Side-chain replacements in a minibinder against a PIN domain protein

The binder covers a mostly helical surface, with a few loop residues, on a putative nucleic acid-binding protein from Electrothrix that contains a PIN domain. The 75-residue minibinder meets this mix of nonpolar and charged side chains mainly through its helices 1 and 4.

Target sequence: MIFFDTNVLVYAAITQDVNKQKISDRLIEEAVRDGTMTLSPLVISEFVFVLSKLKISRELIEAALALYEPFAKNAIEPSMVFEAAALCNDLGRGKSINDAVHLKFAEQYCRKIVTFDSDFKMFKKYSDCHIEILSV

Starting binder sequence: MSRRRRARFLRLLRLLRALVRLQRDAEDGDDDDEEDEAEVRRSAARELGLDPEEVERISFKELVKEFVEFIRRFF

Predicted complex (target, then binder):
């Protein structure tokens, strides 16, 4: 199972960077084909927020949610949030709470995280989950 | 999700991206989008199983509603 960070979904949906979009499409296509794509409810929430800020219509946001809903089947447990908060406190990185929740969710359900966010680099030594930081 | 549903998902995702692009381009007032819109509408007619002539006539908002309704029935 592969956890997809929100930025991968955004690059696939919105043409901002053609090369990052191509990478995102390939990874999503492979994971959907293999049945390994995993999203969390937090990724869905962040995706809606980003699309809303980009002024994407309500109807198109609804379509995007309907497409991705089958991959967001698992809840975020309170223990994941408390463990994420503890990790952020230990690192002095309180602003990284959502990324830390992504990490704790992925540790439960996945073996791998894919993201363009280089800030995930700091988590590599605190998790057995393989963190792949994507670049062009 | 079945293999057939996974293959259809990828086509619907590409259609979603094309519709998002058209919405954003329309807000920018780019006239070159008329040829792209016709191509996206033909693709939408194929993917959604709609009459191509009807898809050419309906508004963009109506097309997006047809897309949402199709996804809701499909999943």
């Amino acid at each position: 199972m592969i956890f997809f960070d929100t930025n991968v979904l955004v690059y696939a949906a919105i043409t901002q960077d053609v090369n990052k979009q191509k990478i995102s499409d390939r990874l999503i296509e492979e994971a959907v084909r293999d049945g390994t794509m995993t999203l969390s409810p937090l990724v869905i929430s962040e995706f809606v927020f980003v699309l809303s800020k980009l002024k994407i219509s309500r109807e198109l946001i609804e379509a995007a949610l309907a497409l991705y809903e089958p991959f967001a089947k698992n809840a975020i447990e309170p223990s994941m949030v408390f463990e994420a908060a503890a990790l952020c406190n230990d690192l002095g990185r309180g602003k990284s709470i959502n990324d830390a929740v992504h990490l704790k969710f992925a540790e439960q359900y996945c073996r791998k995280i894919v993201t363009f966010d280089s800030d995930f680099k700091m988590f590599k030594k605190y998790s057995d989950c393989h963190i792949e930081i994507l670049s062009v | 999700m079945s293999r057939r549903r996974r293959a259809r998902f990828l086509r619907l995702l590409r259609l979603l991206r094309a519709l998002v692009r058209l919405q954003r381009d329309a807000e920018d007032g780019d006239d070159d989008d008329e040829e792209d819109e016709a191509e996206v509408r033909r693709s939408a007619a194929r993917e959604l199983g709609l009459d191509p002539e009807e898809v050419e006539r309906i508004s963009f908002k109506e097309l997006v509603k047809e897309f949402v309704e199709f996804i809701r029935r499909f999943f």

Every effect described here rests on a computed assessment of a predicted interface, so neither structures nor outcomes are measured. Residues belong to the binder unless marked as the target's. Each design is compared with the working design, the best so far.

1. What do Leu13→Phe, Val68→Leu and Phe75→Ala do together? Prediction: They are neutral, and the starting binder remains the working design. Phe13 adds target Ile28 to its contact with target Tyr68, and Leu68 reaches target Glu59, while the terminal Ala75 loses target Pro70. Gains and losses may cancel.

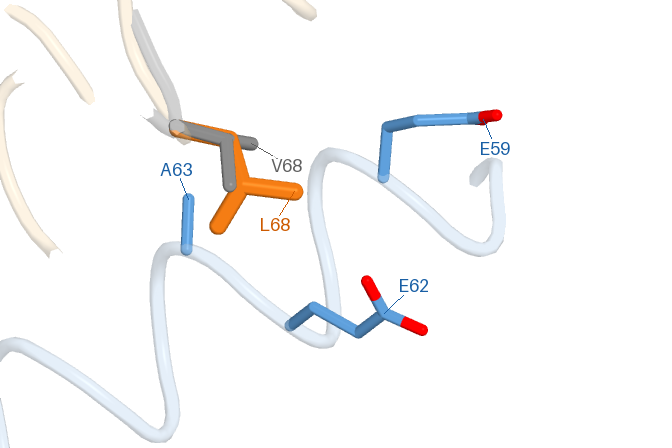
Val68→Leu beside target Glu59, Glu62 and Ala63, with the old side chain gray, the new one orange and target residues blue. Dashes in these pictures mark polar contacts in a single prediction; only those that persist from model to model count as bonds in the text.

2. How does the binder fare with Leu16→Ala in helix 1 and Phe67→Glu in helix 4? Prediction: It is expected to be a far weaker binder. Leu16 lay against target Ala64 and Leu67, and Phe67 against target Ala63; the new design cannot be placed reliably. Removing bulk and adding charge probably suits this nonpolar patch poorly, though the two effects cannot be separated.

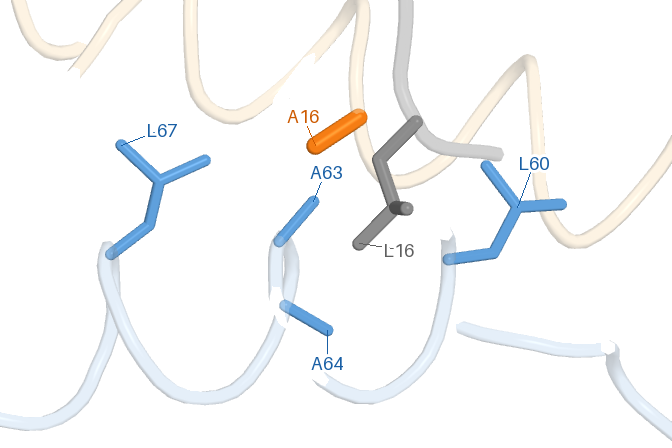
Leu16→Ala with target Leu60, Ala63, Ala64 and Leu67.

3. What about Arg17→Glu in helix 1? Prediction: The replacement is severely damaging. Arg17 touched target Gln21 and formed a salt bridge with target Asp25, whereas no dependable binding arrangement emerges with glutamate. The likely cause is that attraction to the aspartate becomes repulsion.

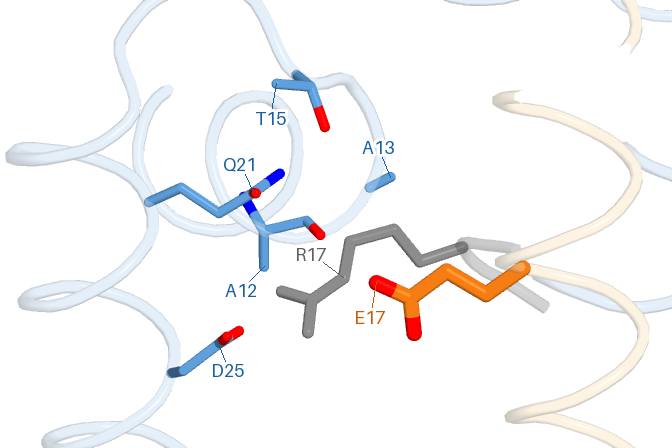
Arg17→Glu laid onto the earlier design's pose, near target Gln21 and Asp25.

4. What follows from Leu10→Val with Ile71→Arg? Prediction: The pair is harmful. Val10 keeps target Glu29 and adds target Val32 and Arg33. In helix 4, Arg71 hydrogen-bonds to the backbone of target Ala66 but gives up isoleucine's contacts with target Ala63 and Leu67. That lost nonpolar packing may outweigh the gains, although neither replacement is tested alone.

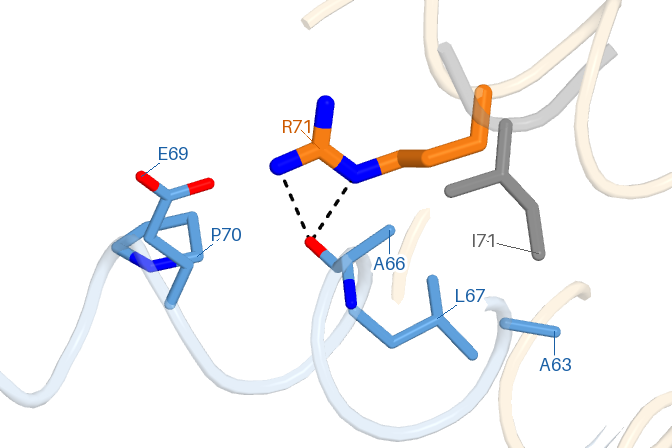
Ile71→Arg among target Ala63, Ala66 and Leu67.

5. How does Leu19→Ala in helix 1 turn out? Prediction: A weaker binder is expected. Leucine rested on target Leu60, which alanine hardly reaches. A single methyl group probably covers too little of that nonpolar side chain.

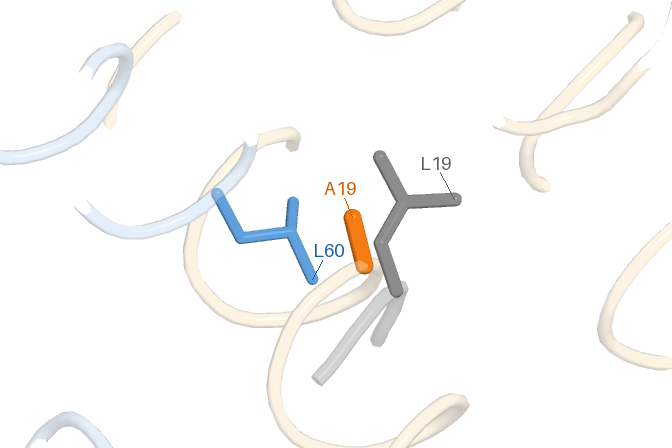
Leu19→Ala opposite target Leu60.

6. What happens with Leu12→Met and Arg17→Gln? Prediction: Together they are tolerated, but they are not carried forward. Met12 keeps the contact with target Leu67. Gln17 trades the salt bridge for hydrogen bonds to target Asp25 and the backbone of target Ala12, suggesting that a neutral hydrogen-bond donor can serve where glutamate cannot.

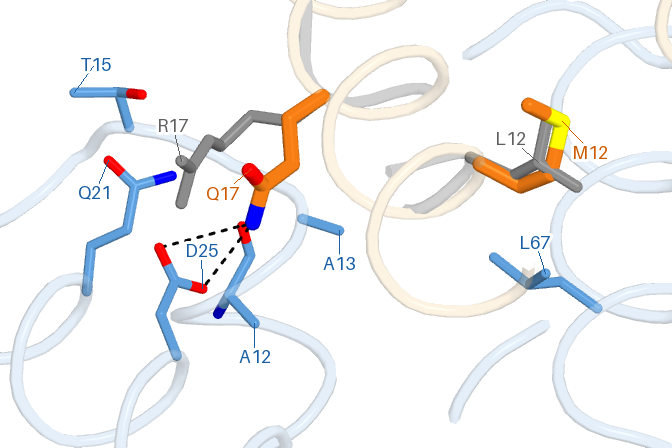
Arg17→Gln and Leu12→Met with target Ala12, Asp25 and Leu67.

7. Where do Ala7→Glu and Val64→Ala lead? Prediction: They are beneficial, and this becomes the working design. Ala7 had no lasting contact, while Glu7 forms a salt bridge with target Arg33. Ala64 still meets target Glu59 and Leu60, and Lys61 now touches that glutamate too. Either the charge pair or the smaller side chain could be responsible.

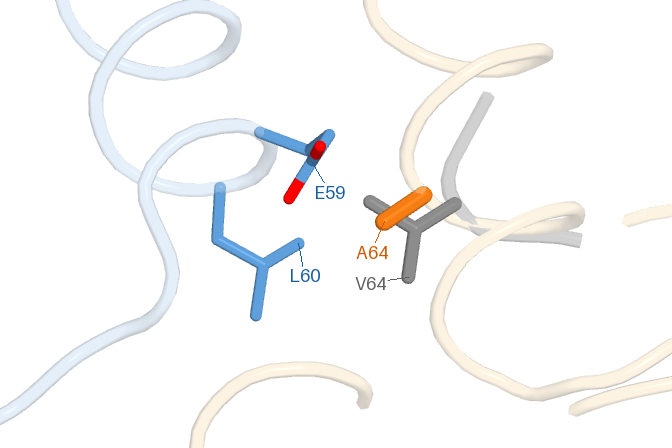
Val64→Ala beside target Glu59 and Leu60.

8. What is the effect of Gln23→Asn in helix 1? Prediction: It is advantageous and joins the working design. Glutamine hydrogen-bonded to the backbone of target Lys55 and Ser57, both in a loop. Asparagine keeps only the latter bond and touches target Leu60, while Arg17 gains target Ala13. The shorter amide may let the helix settle more comfortably.

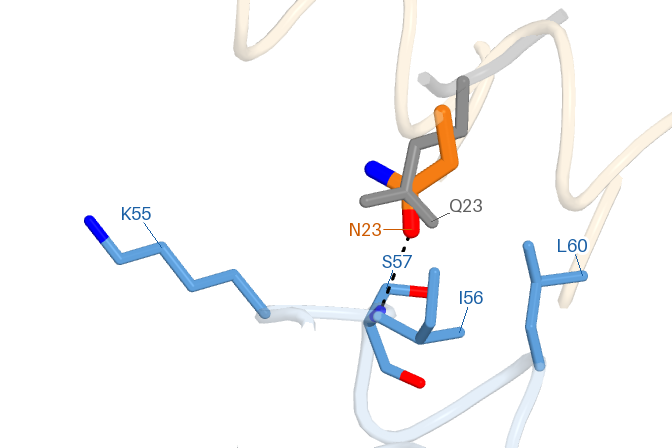
Gln23→Asn with target Lys55, Ile56, Ser57 and Leu60.

9. How does the interface respond to Arg72→Glu in helix 4? Prediction: The replacement is strongly deleterious. In the working design Arg72 only grazes target Glu62 and Ala66, and Glu72 has no stable partner. So small a loss hardly explains the result, but longer-range repulsion from this acidic stretch of the target might.

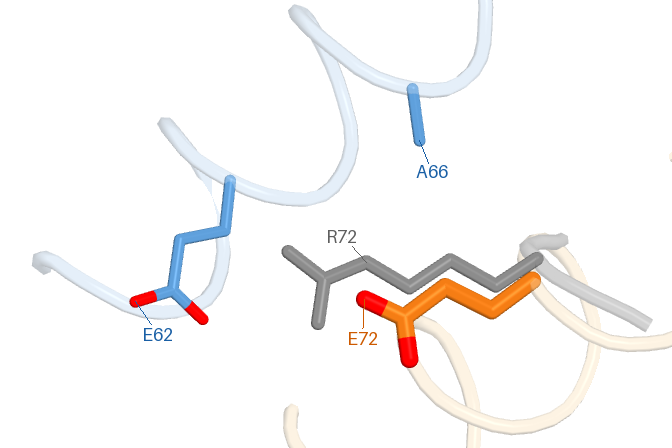
Arg72→Glu near target Glu62 and Ala66.

10. What does Val68→Glu do, one turn earlier in that helix? Prediction: The design is expected to bind more weakly. Valine sat against target Glu59, Glu62 and Ala63. Glutamate keeps the last two but brings its negative charge close to that of target Glu62, a plausible source of repulsion.

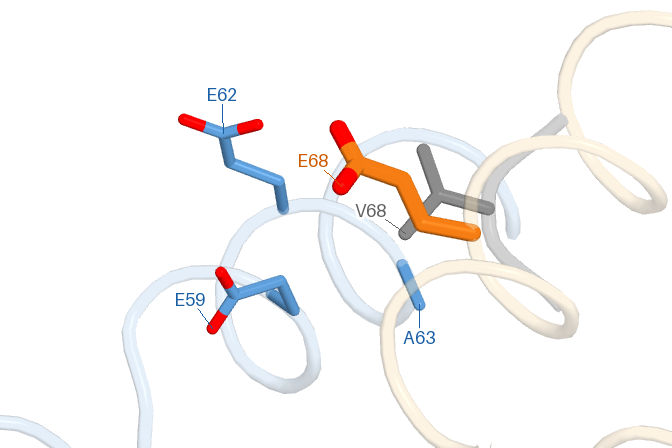
Val68→Glu facing target Glu59, Glu62 and Ala63.

11. What comes of combining Phe9→Leu, Phe74→Val and Phe75→Leu? Prediction: The combination is harmless, and the working design stays unchanged. Leu9 retains target Leu67 and Phe71 while losing target Val32 and Tyr68. Position 74 has no regular partner either way, and Leu75 meets target Leu67 more fully, perhaps compensating.

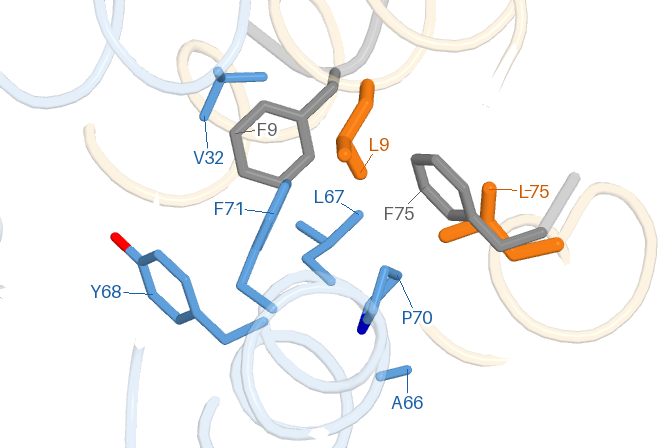
Phe9→Leu and Phe75→Leu with target Val32, Leu67, Tyr68 and Phe71.

12. How does Leu19→Tyr compare? Prediction: It is very harmful. Tyrosine touches target Leu60 as leucine did, and Arg17 loses target Ala13. These contacts leave the size of the effect unexplained, though a rigid ring with a polar hydroxyl may fit poorly here.

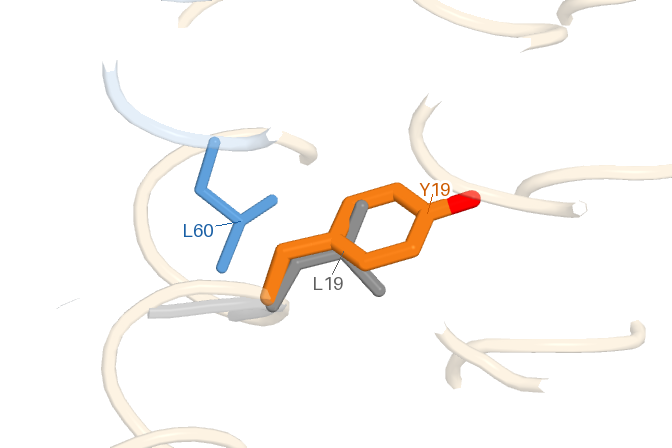
Leu19→Tyr beside target Leu60.

13. What should we expect from Leu16→His, Val20→Ile and Val68→Leu? Prediction: This is expected to be a stronger binder, and all three enter the working design. His16 keeps target Ala64 and Leu67 and adds a hydrogen bond to the backbone of target Leu60. Ile20 stays on target Ile56, and Leu68 on target Glu59, Glu62 and Ala63. The new bond and the extra nonpolar bulk may both contribute, but no single replacement can be credited.

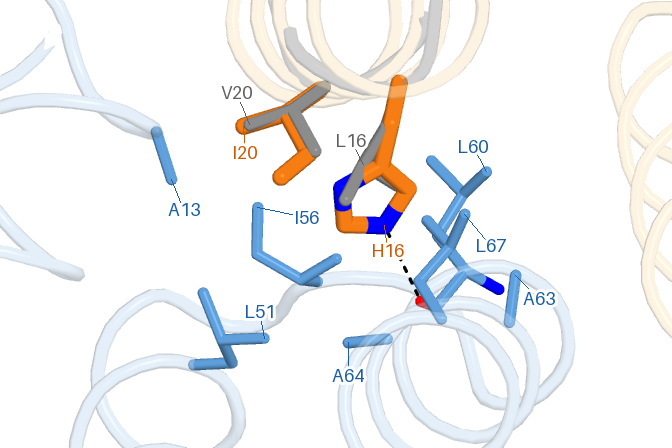
Leu16→His and Val20→Ile among target Ile56, Leu60, Ala64 and Leu67.

14. What happens when Glu7→Ala restores the starting residue? Prediction: The change is neutral, and Glu7 stays. The salt bridge to target Arg33 disappears at little cost, perhaps because water competes for these charges. This hints that Val64→Ala mattered more in design 7, although the binder has since changed elsewhere.

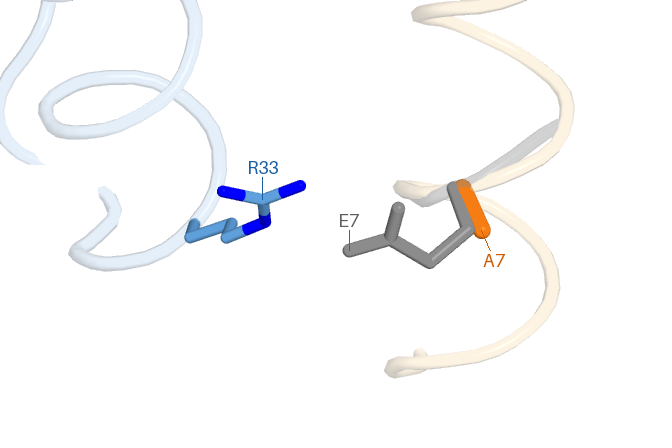
Glu7→Ala opposite target Arg33.

15. How do Arg3→Pro and Lys65→Gln fare? Prediction: They are tolerated, without being adopted. Neither residue at position 3 engages the target steadily, and proline is often accommodated in a helix's first turn. Gln65 rests on target Glu59, which lysine only brushed, with no evident benefit.

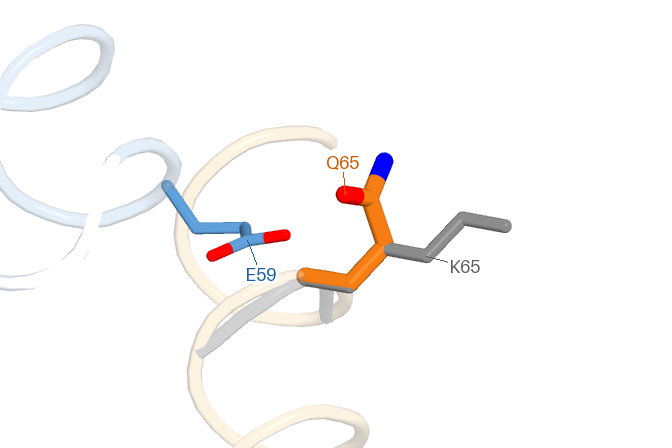
Lys65→Gln next to target Glu59.

16. What about Leu19→Val together with Lys65→Arg? Prediction: A much weaker binder is expected. Val19 still touches target Leu60, and Arg65, like lysine, only skims target Glu59. However, Asn23 loses target Ile56 and its bond to the backbone of target Ser57. The shorter, branched valine may shift helix 1, which would fit the earlier sensitivity of position 19, but Arg65 could share the blame.

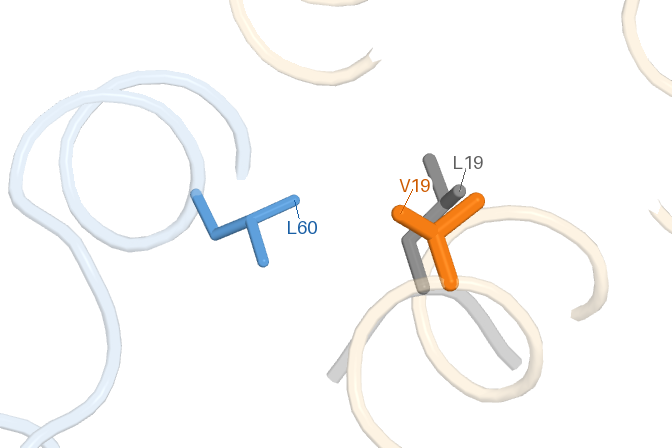
Leu19→Val with target Leu60.

17. What does Ala64→Leu do in helix 4? Prediction: It is harmless, and Ala64 remains. Leucine keeps target Leu60 and adds target Glu59, while Phe60 loses target Leu60 and Phe67 moves onto it from target Leu67. The packing seems merely redistributed, so small size alone is unlikely to explain design 7.

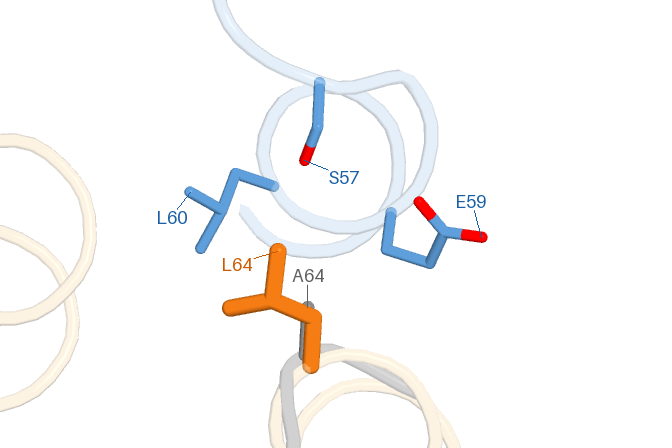
Ala64→Leu near target Ser57, Glu59 and Leu60.

18. What results from Phe9→Leu, His16→Tyr and Arg17→Asn, all in helix 1? Prediction: The set is highly deleterious. Leu9 loses target Val32, and Tyr16 keeps its packing but lacks the bond to the backbone of target Leu60. Asn17 gives up the salt bridge to target Asp25 and the hydrogen bonds to target Ala12 and Gln21. Since Leu9 was tolerated within design 11, the polar losses are likelier causes, with asparagine perhaps too short to do what glutamine did.

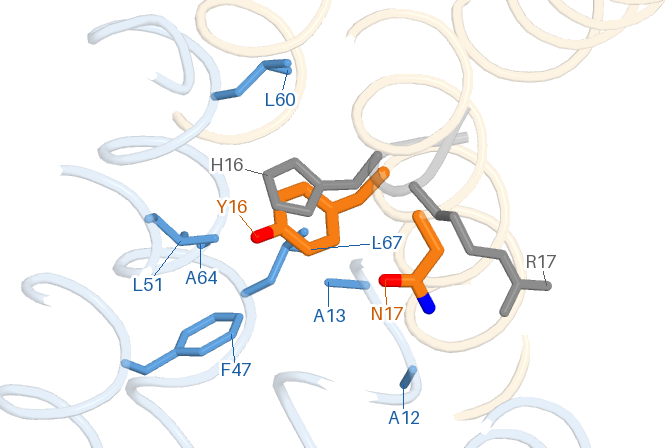
His16→Tyr and Arg17→Asn with target Ala12, Ala13, Leu60, Ala64 and Leu67.

Design 13 is the best overall and is expected to be a far stronger binder than the start. It carries Ala7→Glu, Leu16→His, Val20→Ile, Gln23→Asn, Val64→Ala and Val68→Leu.

Final binder sequence: MSRRRRERFLRLLRLHRALIRLNRDAEDGDDDDEEDEAEVRRSAARELGLDPEEVERISFKELAKEFLEFIRRFF

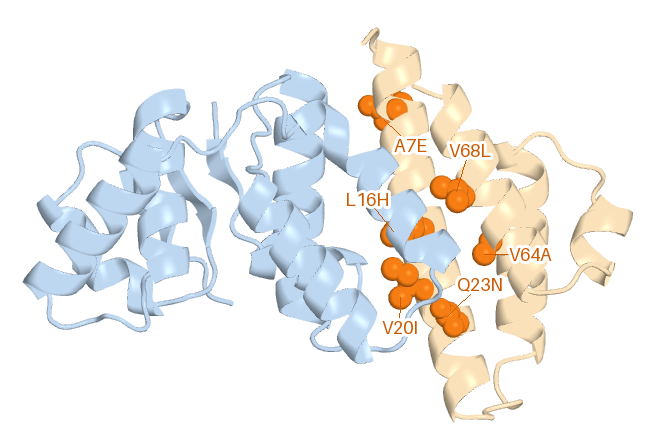
The whole final complex, with the target pale blue, the binder pale orange and side chains that differ from the start as orange spheres.

The predictions favor a nonpolar core over target Leu60, Ala63, Ala64 and Leu67, supplied largely by Phe9, Leu13, Leu19, Phe67 and Ile71. Position 19 appears especially selective for leucine, as designs with alanine, tyrosine or valine all fall behind. Position 16 seems to want enough bulk to pack, with histidine favored in the company of Ile20 and Leu68.

Around that core, the predictions favor asparagine at 23, bonded to the backbone of target Ser57, and a long hydrogen-bond donor at 17, arginine or glutamine, facing target Asp25. Positions 3, 7, 74 and 75 appear permissive, and 64 accepts alanine or leucine. The predictions argue against glutamate at 17, 68 or 72, near the target's acidic residues and, less certainly, against charged side chains at 67 and 71.